# Fitting a helical minibinder to a surface of strands and loops

The site in this story posed a mixed chemical problem. Small nonpolar side chains and bare backbone lay beside polar groups and an arginine, so a binder had to cover greasy surface without stranding a charge or a hydrogen-bonding group. The target was a Rho termination factor N-terminal domain-containing protein from Sphingomonadaceae, and the binder was an 85-residue miniprotein.

Target sequence: MKIVNLIGPAVIAGAVRYPVEGALTVSDVEAEQLKESGRLDGDPENLPDDEEEDDGLEALKADDLKSLAQDEGITLGTANTKPAMVAAIRAARAA

Starting binder: SRSARREARLKRELLRVGDRIAALAGSKRLKKFFEEDAKNNSVATFAEYVAAQLEWERGKMSKKDFKRLSKEVKALRAEVAALMN

Backbone model:
Amino acid sequence: MKIVNLIGPAVIAGAVRYPVEGALTVSDVEAEQLKESGRLDGDPENLPDDEEEDDGLEALKADDLKSLAQDEGITLGTANTKPAMVAAIRAARAA
Amino acid sequence: SRSARREARLKRELLRVGDRIAALAGSKRLKKFFEEDAKNNSVATFAEYVAAQLEWERGKMSKKDFKRLSKEVKALRAEVAALMN
């Protein structure tokens, strides 16, 4: 999902939407189509949760993720793949 | 079918109104928007879009032109409503 701002009325998902509604949450595909067609004011923005602000976790190696979890007191349990470790760290940070 | 021909005619007439709106606003981009949305949406949604754009661009046309186009759009929307029922 992306946050977008319209320059004027536009059809989104079969309905007319307006800039006065403020920032709109749309699918990634909708955001790209609106941007390519020239209907957006500025660029699409990530949602705060979807953006996850590049926390750098997916760029880390598995050993680095284990070290990070230890430093933060996060129990990885049975997580032994990078996606599982990243998910566990993100879940612990969100709690 | 007869219903499909009426829908196509209504879209063409709505698109002609869109062309006039785009010309009064001086916007080639808006002309492209009308052409895209006529193709991609039902006649009911497209009629609503044309009405919305007319209101959005009212400051770029005379009051006389705005009132004239508003009457045309209202008449076309009434035909669209009748077609849907």

Everything said here about structure and binding was computed, not measured.

At the start, the binder's second helix faced target Arg39 with Phe33, Glu36 and Asp37. Its third helix, from Thr45 to Trp56, lay across the target's Gly8 to Val11 stretch and reached Gly14, Val16, Tyr18 and Pro19. A script chose the mutations, and each round was compared with the parent, the best design up to that point.

## The edges of the interface

With R29K and N41H in place, the binder was predicted to match the parent in round 1. Binder Arg29 had only grazed target Gly38, and lysine grazed Gly38 and Ile7. In the binder's loop, histidine lay against target Val11 as asparagine had. The contacts changed little, and neither mutation was kept.

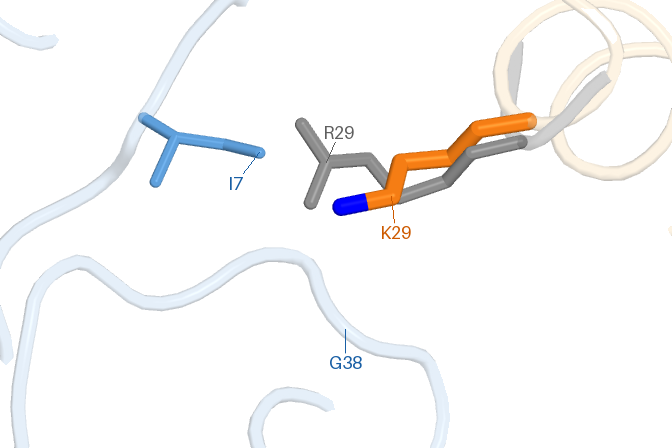
R29K near target Ile7 and Gly38, with the old side chain gray, the new one orange and target residues blue, as in all the close-ups. Each close-up shows one of several predicted models, with close polar atoms joined by dashes; the text follows the consensus of the predictions, so the two can differ.

Round 2 assessed R29L with N41Q, and predicted binding was stronger than the parent's. Leu29 brushed target Ile7, Ser37 and Gly38, while Gln41 stayed on Val11. Binder Lys32 gained a hydrogen bond to the target's Ser37 backbone, and binder Gln53 lost one to the Pro9 backbone. Removing a positive charge near target Arg39 may have helped, though neither mutation was tested alone. Both entered the parent.

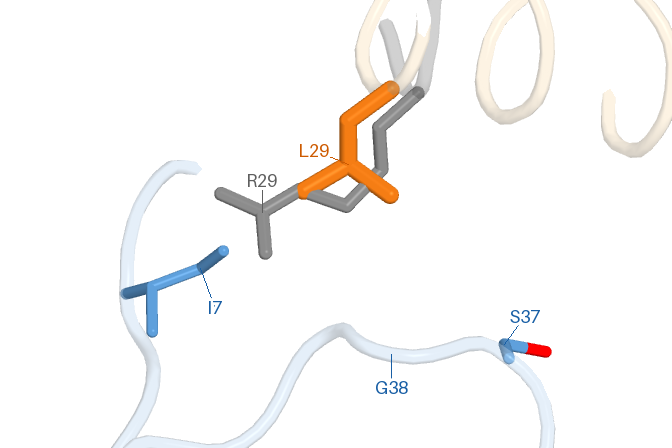
R29L beside target Ile7, Ser37 and Gly38.

With E48D introduced in round 3, predicted affinity held steady. Both acids barely reached target Val16 from the third helix, so shortening this side chain apparently cost little. The parent kept Glu48.

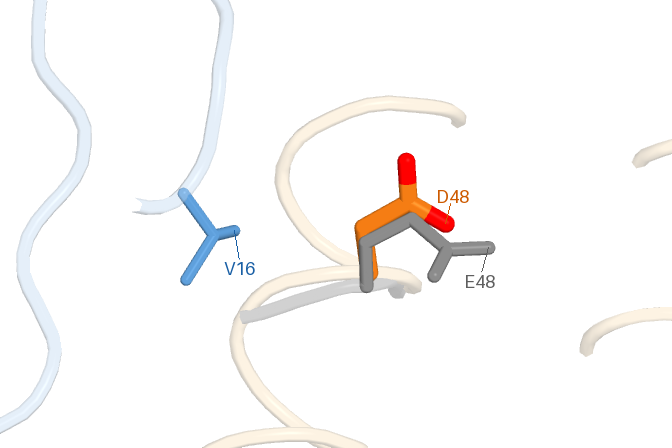
E48D beside target Val16.

Carrying D37N and E48P, the round 4 binder was predicted to underperform the parent badly. No reliable pose emerged, so the new contacts were unknown. Asparagine removed the charge behind binder Asp37's salt bridge to target Arg39, and proline, which lacks a backbone NH, could have disrupted the third helix.

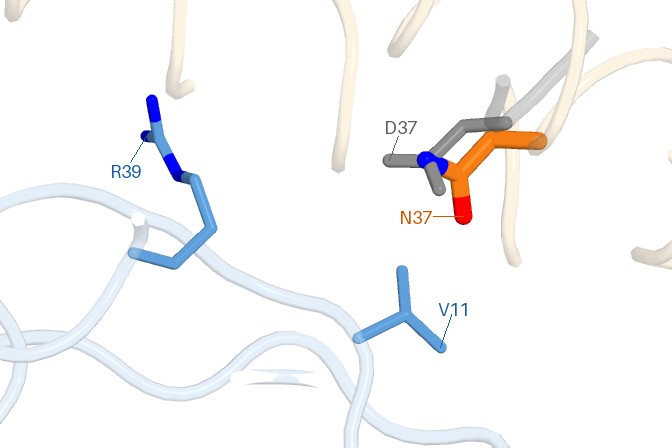
D37N with target Val11 and Arg39.

For L29Y with A52H, in round 5, computed binding was far weaker than the parent's, again without a trustworthy pose. Binder Leu29 had sat lightly at the edge, and Ala52 against target Pro9 and Tyr18. Rings at these positions may have crowded the interface. The parent stayed unchanged.

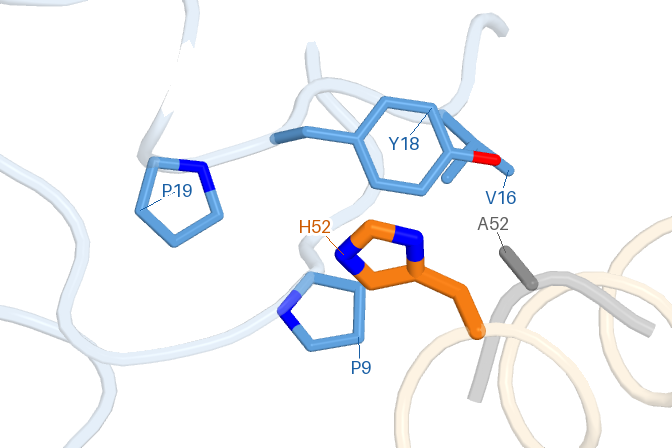
A52H with target Pro9, Val16, Tyr18 and Pro19.

## Around the target's Ser37 and Arg39

With F33N and Q53A introduced in round 6, predicted affinity fell. Binder Phe33 had covered target Ile7, Gly38 and Arg39, with a backbone hydrogen bond to Arg39. Asparagine instead rested on target Ser37 and bonded to its backbone. Ala53 scarcely reached Pro9, and binder Lys32 and Glu36 lost their hydrogen bond and salt bridge, respectively. Small packing gains elsewhere apparently did not compensate, and the pair was dropped.

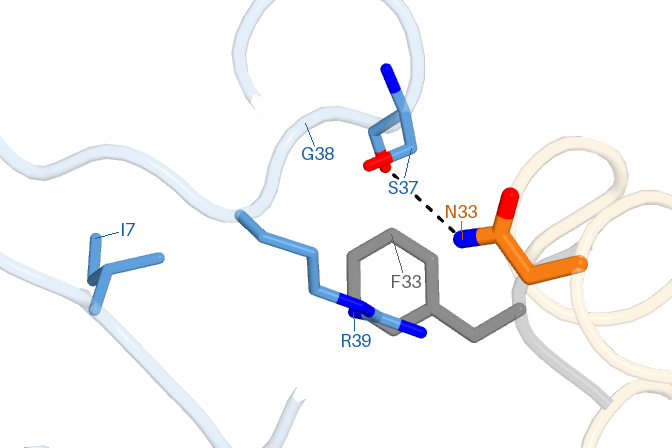
F33N with target Ile7, Ser37, Gly38 and Arg39.

With F33Q and E36Y in place, the round 7 binder was predicted to outperform the parent. The new glutamine hydrogen-bonded to the target's own Gln33 and to Ser37, while lying against Ser37 and Arg39. Binder Tyr36 settled on target Gln33, giving up the glutamate's bonds to Ser37 and Arg39. Binder Asp37 also lost its Arg39 salt bridge but gained contact with Val11, and Leu29 and Glu48 sat closer against Ser37 and Val16.

An amide and a ring thus seemed to suit this polar patch, even at the cost of salt bridges. The two mutations shared the credit, and both were carried forward.

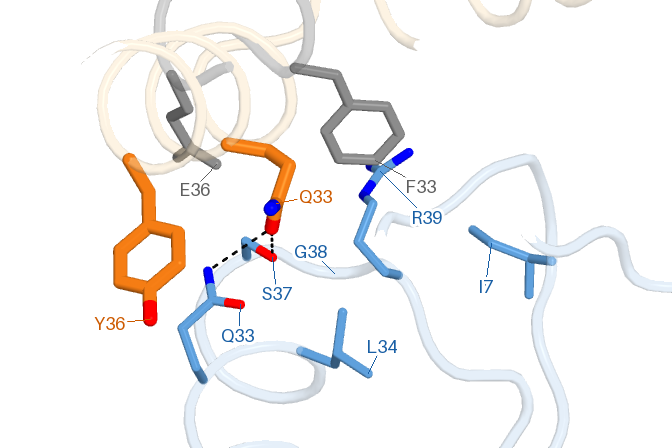
F33Q and E36Y with target Ile7, Gln33, Leu34, Ser37, Gly38 and Arg39.

Round 8 assessed Q33N with W56F, and predicted binding was weaker than the parent's. The shorter amide bonded to the target's Ser37 backbone but no longer to target Gln33, which binder Tyr36 also left. Phenylalanine, lacking tryptophan's ring NH and breadth, lost a hydrogen bond to the target's Ile7 backbone and contact with Pro19. A new bond from binder Glu48 to target Tyr18 did not rescue the pair.

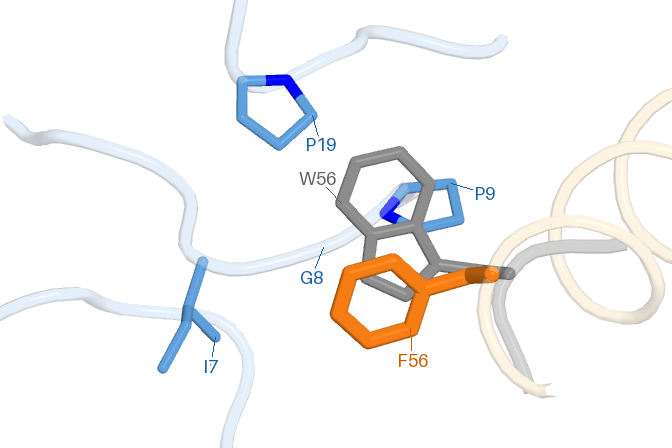
W56F with target Ile7, Gly8, Pro9 and Pro19.

With L29R introduced in round 9, predicted affinity fell sharply. Binder Leu29 had rested on target Ser37, whereas arginine lay on Gly38 and hydrogen-bonded to the target's Glu36 backbone. The contacts alone did not explain so large a drop, although a positive charge near target Arg39 may have been unwelcome. Leucine stayed.

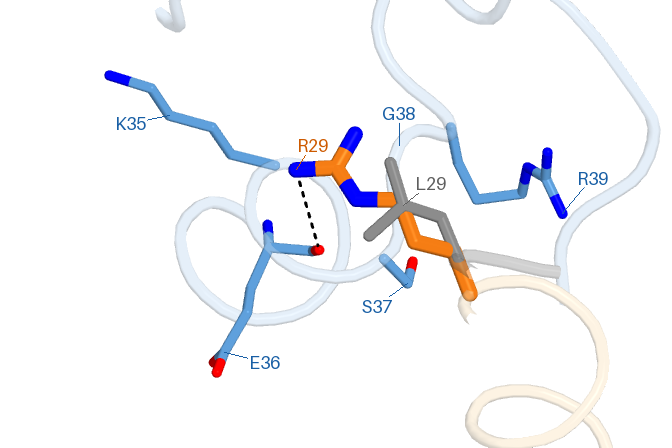
L29R with target Lys35, Glu36, Ser37, Gly38 and Arg39.

With S27D in place, the round 10 binder was predicted to outperform the parent. Serine, in the loop before the second helix, had hardly reached target Arg39. Aspartate formed a salt bridge with it, and binder Leu30 now lay against the same arginine. The likely benefit was a carboxylate for its charged tip and a nonpolar neighbor for its stem. S27D joined the parent.

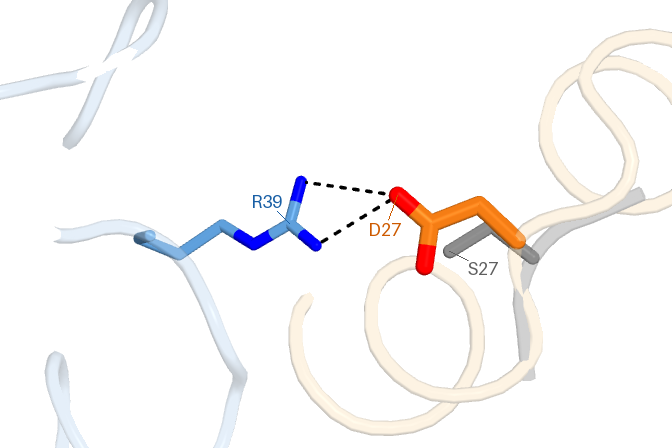
S27D beside target Arg39.

For Y36L with Q53M, in round 11, computed binding was weaker than the parent's. Leu36 still touched target Gln33, and Met53 still touched target Pro9. With the same partners retained, the contacts offered no clear explanation, and neither mutation was adopted.

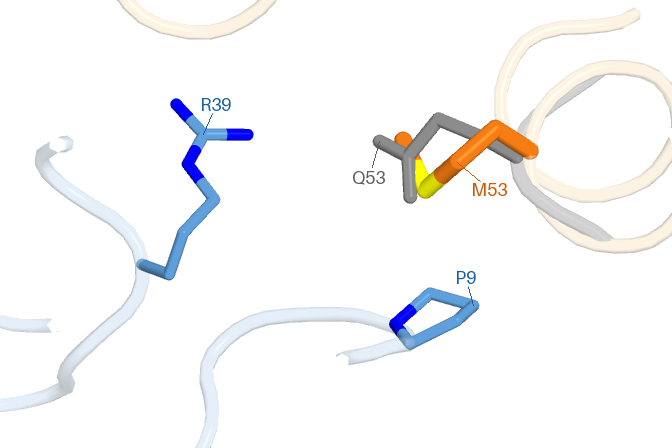
Q53M with target Pro9 and Arg39.

With D27R and Q53E introduced in round 12, predicted affinity fell steeply. Arg27 put a positive charge beside target Arg39, and binder Leu30 and Gln33 lost their packing there. Glu53 left target Pro9 to form its own salt bridge with Arg39. Repulsion was a plausible cause, and a bridge from another position did not save the pair.

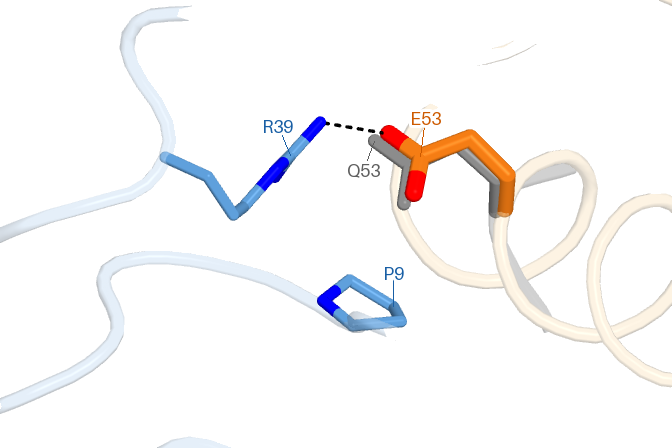
Q53E with target Pro9 and Arg39.

## Across the Pro9 patch and its neighbors

Carrying D37L and Y49L, the round 13 binder was predicted to underperform the parent. Leu37 lay on target Val11 as aspartate had. Leu49 kept tyrosine's partners, target Pro9, Ala10 and Val11, and added Val16, but binder Thr45 lost its hydrogen bond to the Gly14 backbone. Extra nonpolar contact may not have repaid the lost ring and bond. Both mutations were discarded.

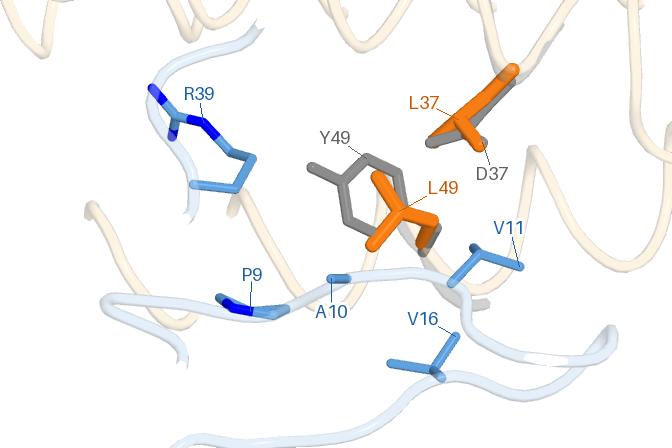
Y49L and D37L with target Pro9, Ala10, Val11, Val16 and Arg39.

Round 14 assessed Y36R with W56Y, and predicted binding was far weaker than the parent's. Arg36 traded packing on target Gln33 for hydrogen bonds to that residue's backbone and to Ser37, while the bond between the two chains' Gln33 residues disappeared. Tyr56 kept target Gly8, Pro9 and Pro19 but lost Ile7 entirely. Either change could have been costly, and neither was kept.

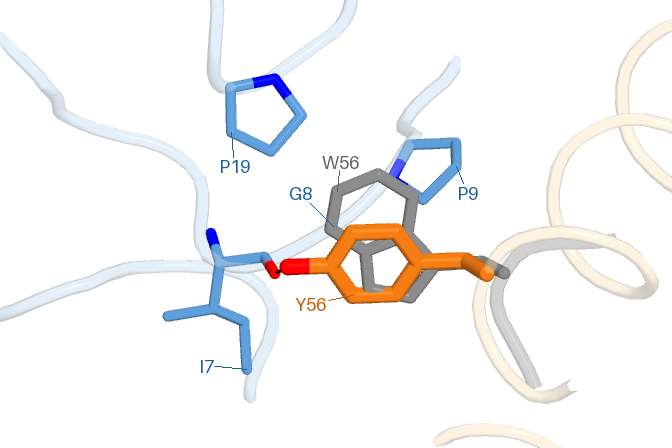
W56Y with target Ile7, Gly8, Pro9 and Pro19.

With A52H introduced alone in round 15, predicted affinity fell. Histidine reached target Val16 and hydrogen-bonded to Tyr18, but gave up alanine's contact with Pro9. Binder Tyr49 gained a bond to the Pro9 backbone, Thr45 lost its bond to Gly14, and Trp56 gained Tyr18 while losing its packing on Ile7. The larger side chain seemed to unseat the helix, consistent with round 5. Alanine remained.

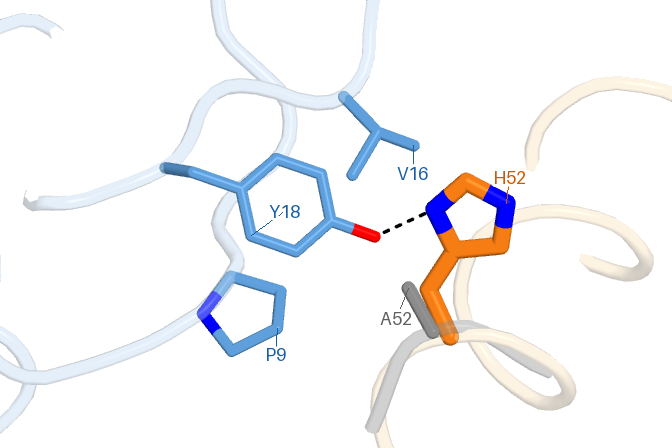
A52H with target Pro9, Val16 and Tyr18.

With Y49M in place, the round 16 binder was predicted to underperform the parent. Methionine touched the same target residues, Pro9, Ala10 and Val11, so the contacts did not account for the loss. Together with round 13, this suggested that a flat ring covered the stretch better than an aliphatic chain. Tyrosine was retained.

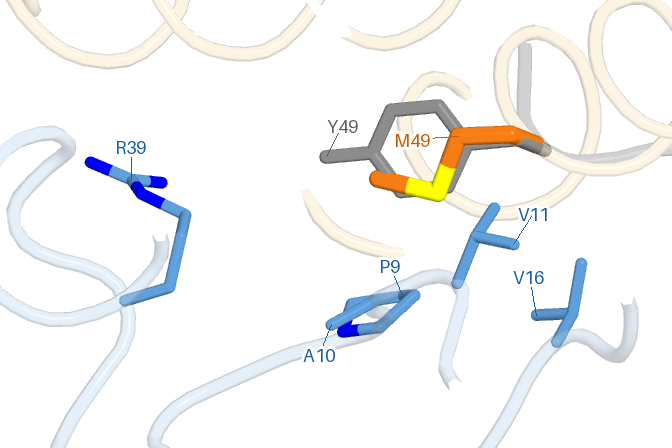
Y49M with target Pro9, Ala10, Val11, Val16 and Arg39.

## The two ends of the site

For L30Y with E48D, in round 17, computed binding was far weaker than the parent's. Tyr30 lay on target Arg39 as leucine had, and Asp48 drew back from Val16. Binder Lys32 gained a salt bridge to target Glu36, but Trp56 lost its packing on Ile7. Since E48D had been neutral earlier, the bulky tyrosine was the likelier cause, though the parent had changed since then. The pair was rejected.

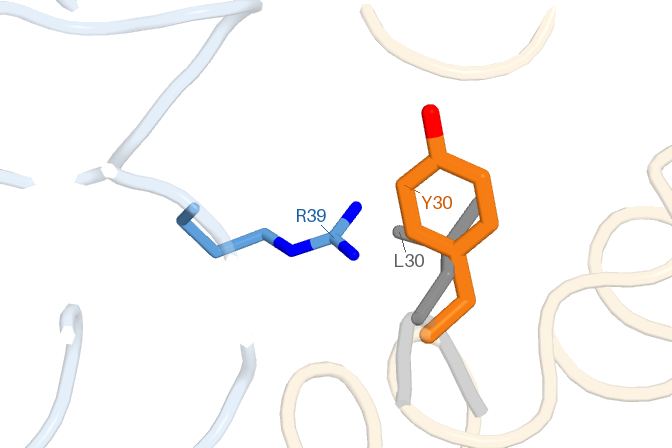
L30Y beside target Arg39.

With Q33N introduced alone in round 18, predicted affinity fell sharply. Asparagine still lay against target Ser37 and Arg39 but made none of glutamine's hydrogen bonds. Binder Leu30 also lost Arg39, while Thr45 gained packing on Gly14. Being one methylene shorter apparently put target Gln33 out of reach, as in rounds 6 and 8. Glutamine stayed.

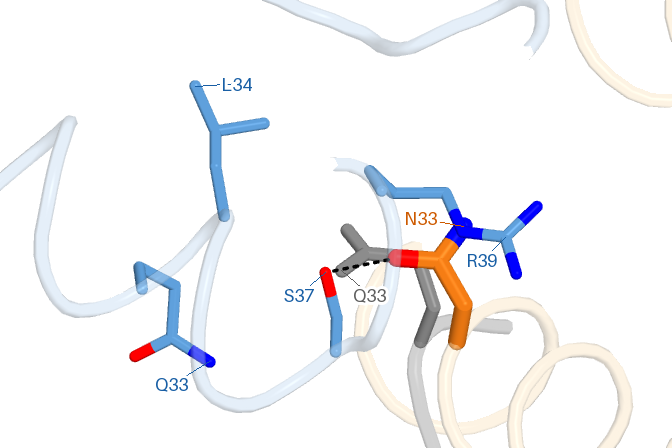
Q33N with target Gln33, Leu34, Ser37 and Arg39.

Carrying Y36R and W56F, the round 19 binder was predicted to fall far short of the parent. Arg36 left target Gln33 and only skimmed Ser37, and binder Gln33 lost its packing on Arg39. Phe56 again lacked the Ile7 hydrogen bond and the Pro19 contact. The blame could not be divided, and neither mutation was kept.

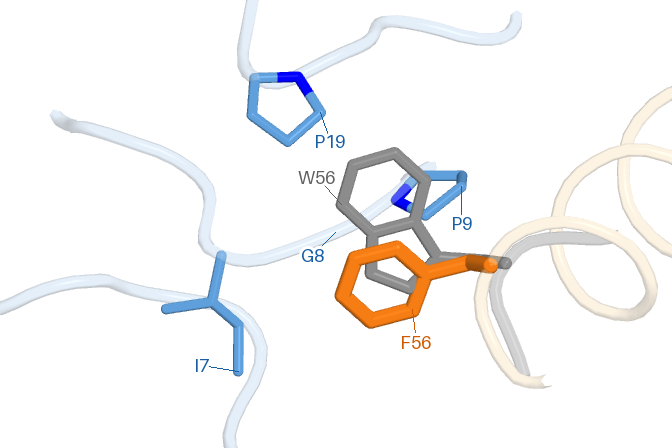
W56F with target Ile7, Gly8, Pro9 and Pro19.

## What this target wants from a binder

The best design came from round 10 and carried S27D, R29L, F33Q, E36Y and N41Q. It had a confidently modelled interface and was predicted to bind far better than the starting design.

Final binder: SRSARREARLKRELLRVGDRIAALAGDKLLKKQFEYDAKNQSVATFAEYVAAQLEWERGKMSKKDFKRLSKEVKALRAEVAALMN

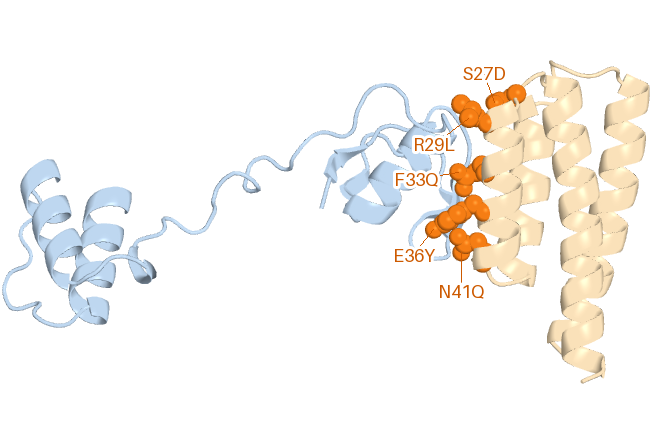
The final complex, with the target pale blue, the binder pale orange and side chains that differ from the start as orange spheres.

Around target Arg39, the predictions favored an acid at binder position 27, with leucines at 29 and 30. They favored glutamine at 33, long enough to hydrogen-bond to target Gln33 and Ser37, together with tyrosine at 36. Single mutations supported the choices at 27, 29 and 33, while those at 30 and 36 rested on paired changes.

Across the Pro9 patch, the predictions favored the original third helix: Thr45 bonding to the target's Gly14 backbone, an aromatic Tyr49, a small Ala52, Gln53 against Pro9, and Trp56 spanning Ile7 to Pro9 and reaching Pro19. Of these, only 49 and 52 were varied alone. Binder Asp37 and Gln41 helped cover target Val11, and position 48 tolerated either acid in an early parent.

The predictions disfavored designs with arginine at binder positions 27, 29 or 36, a shortened amide at 33, added bulk at 30 or 52, proline in the third helix, or a smaller ring at 56. Several of those designs gained hydrogen bonds or salt bridges, so a new bond was worth judging by what it displaced.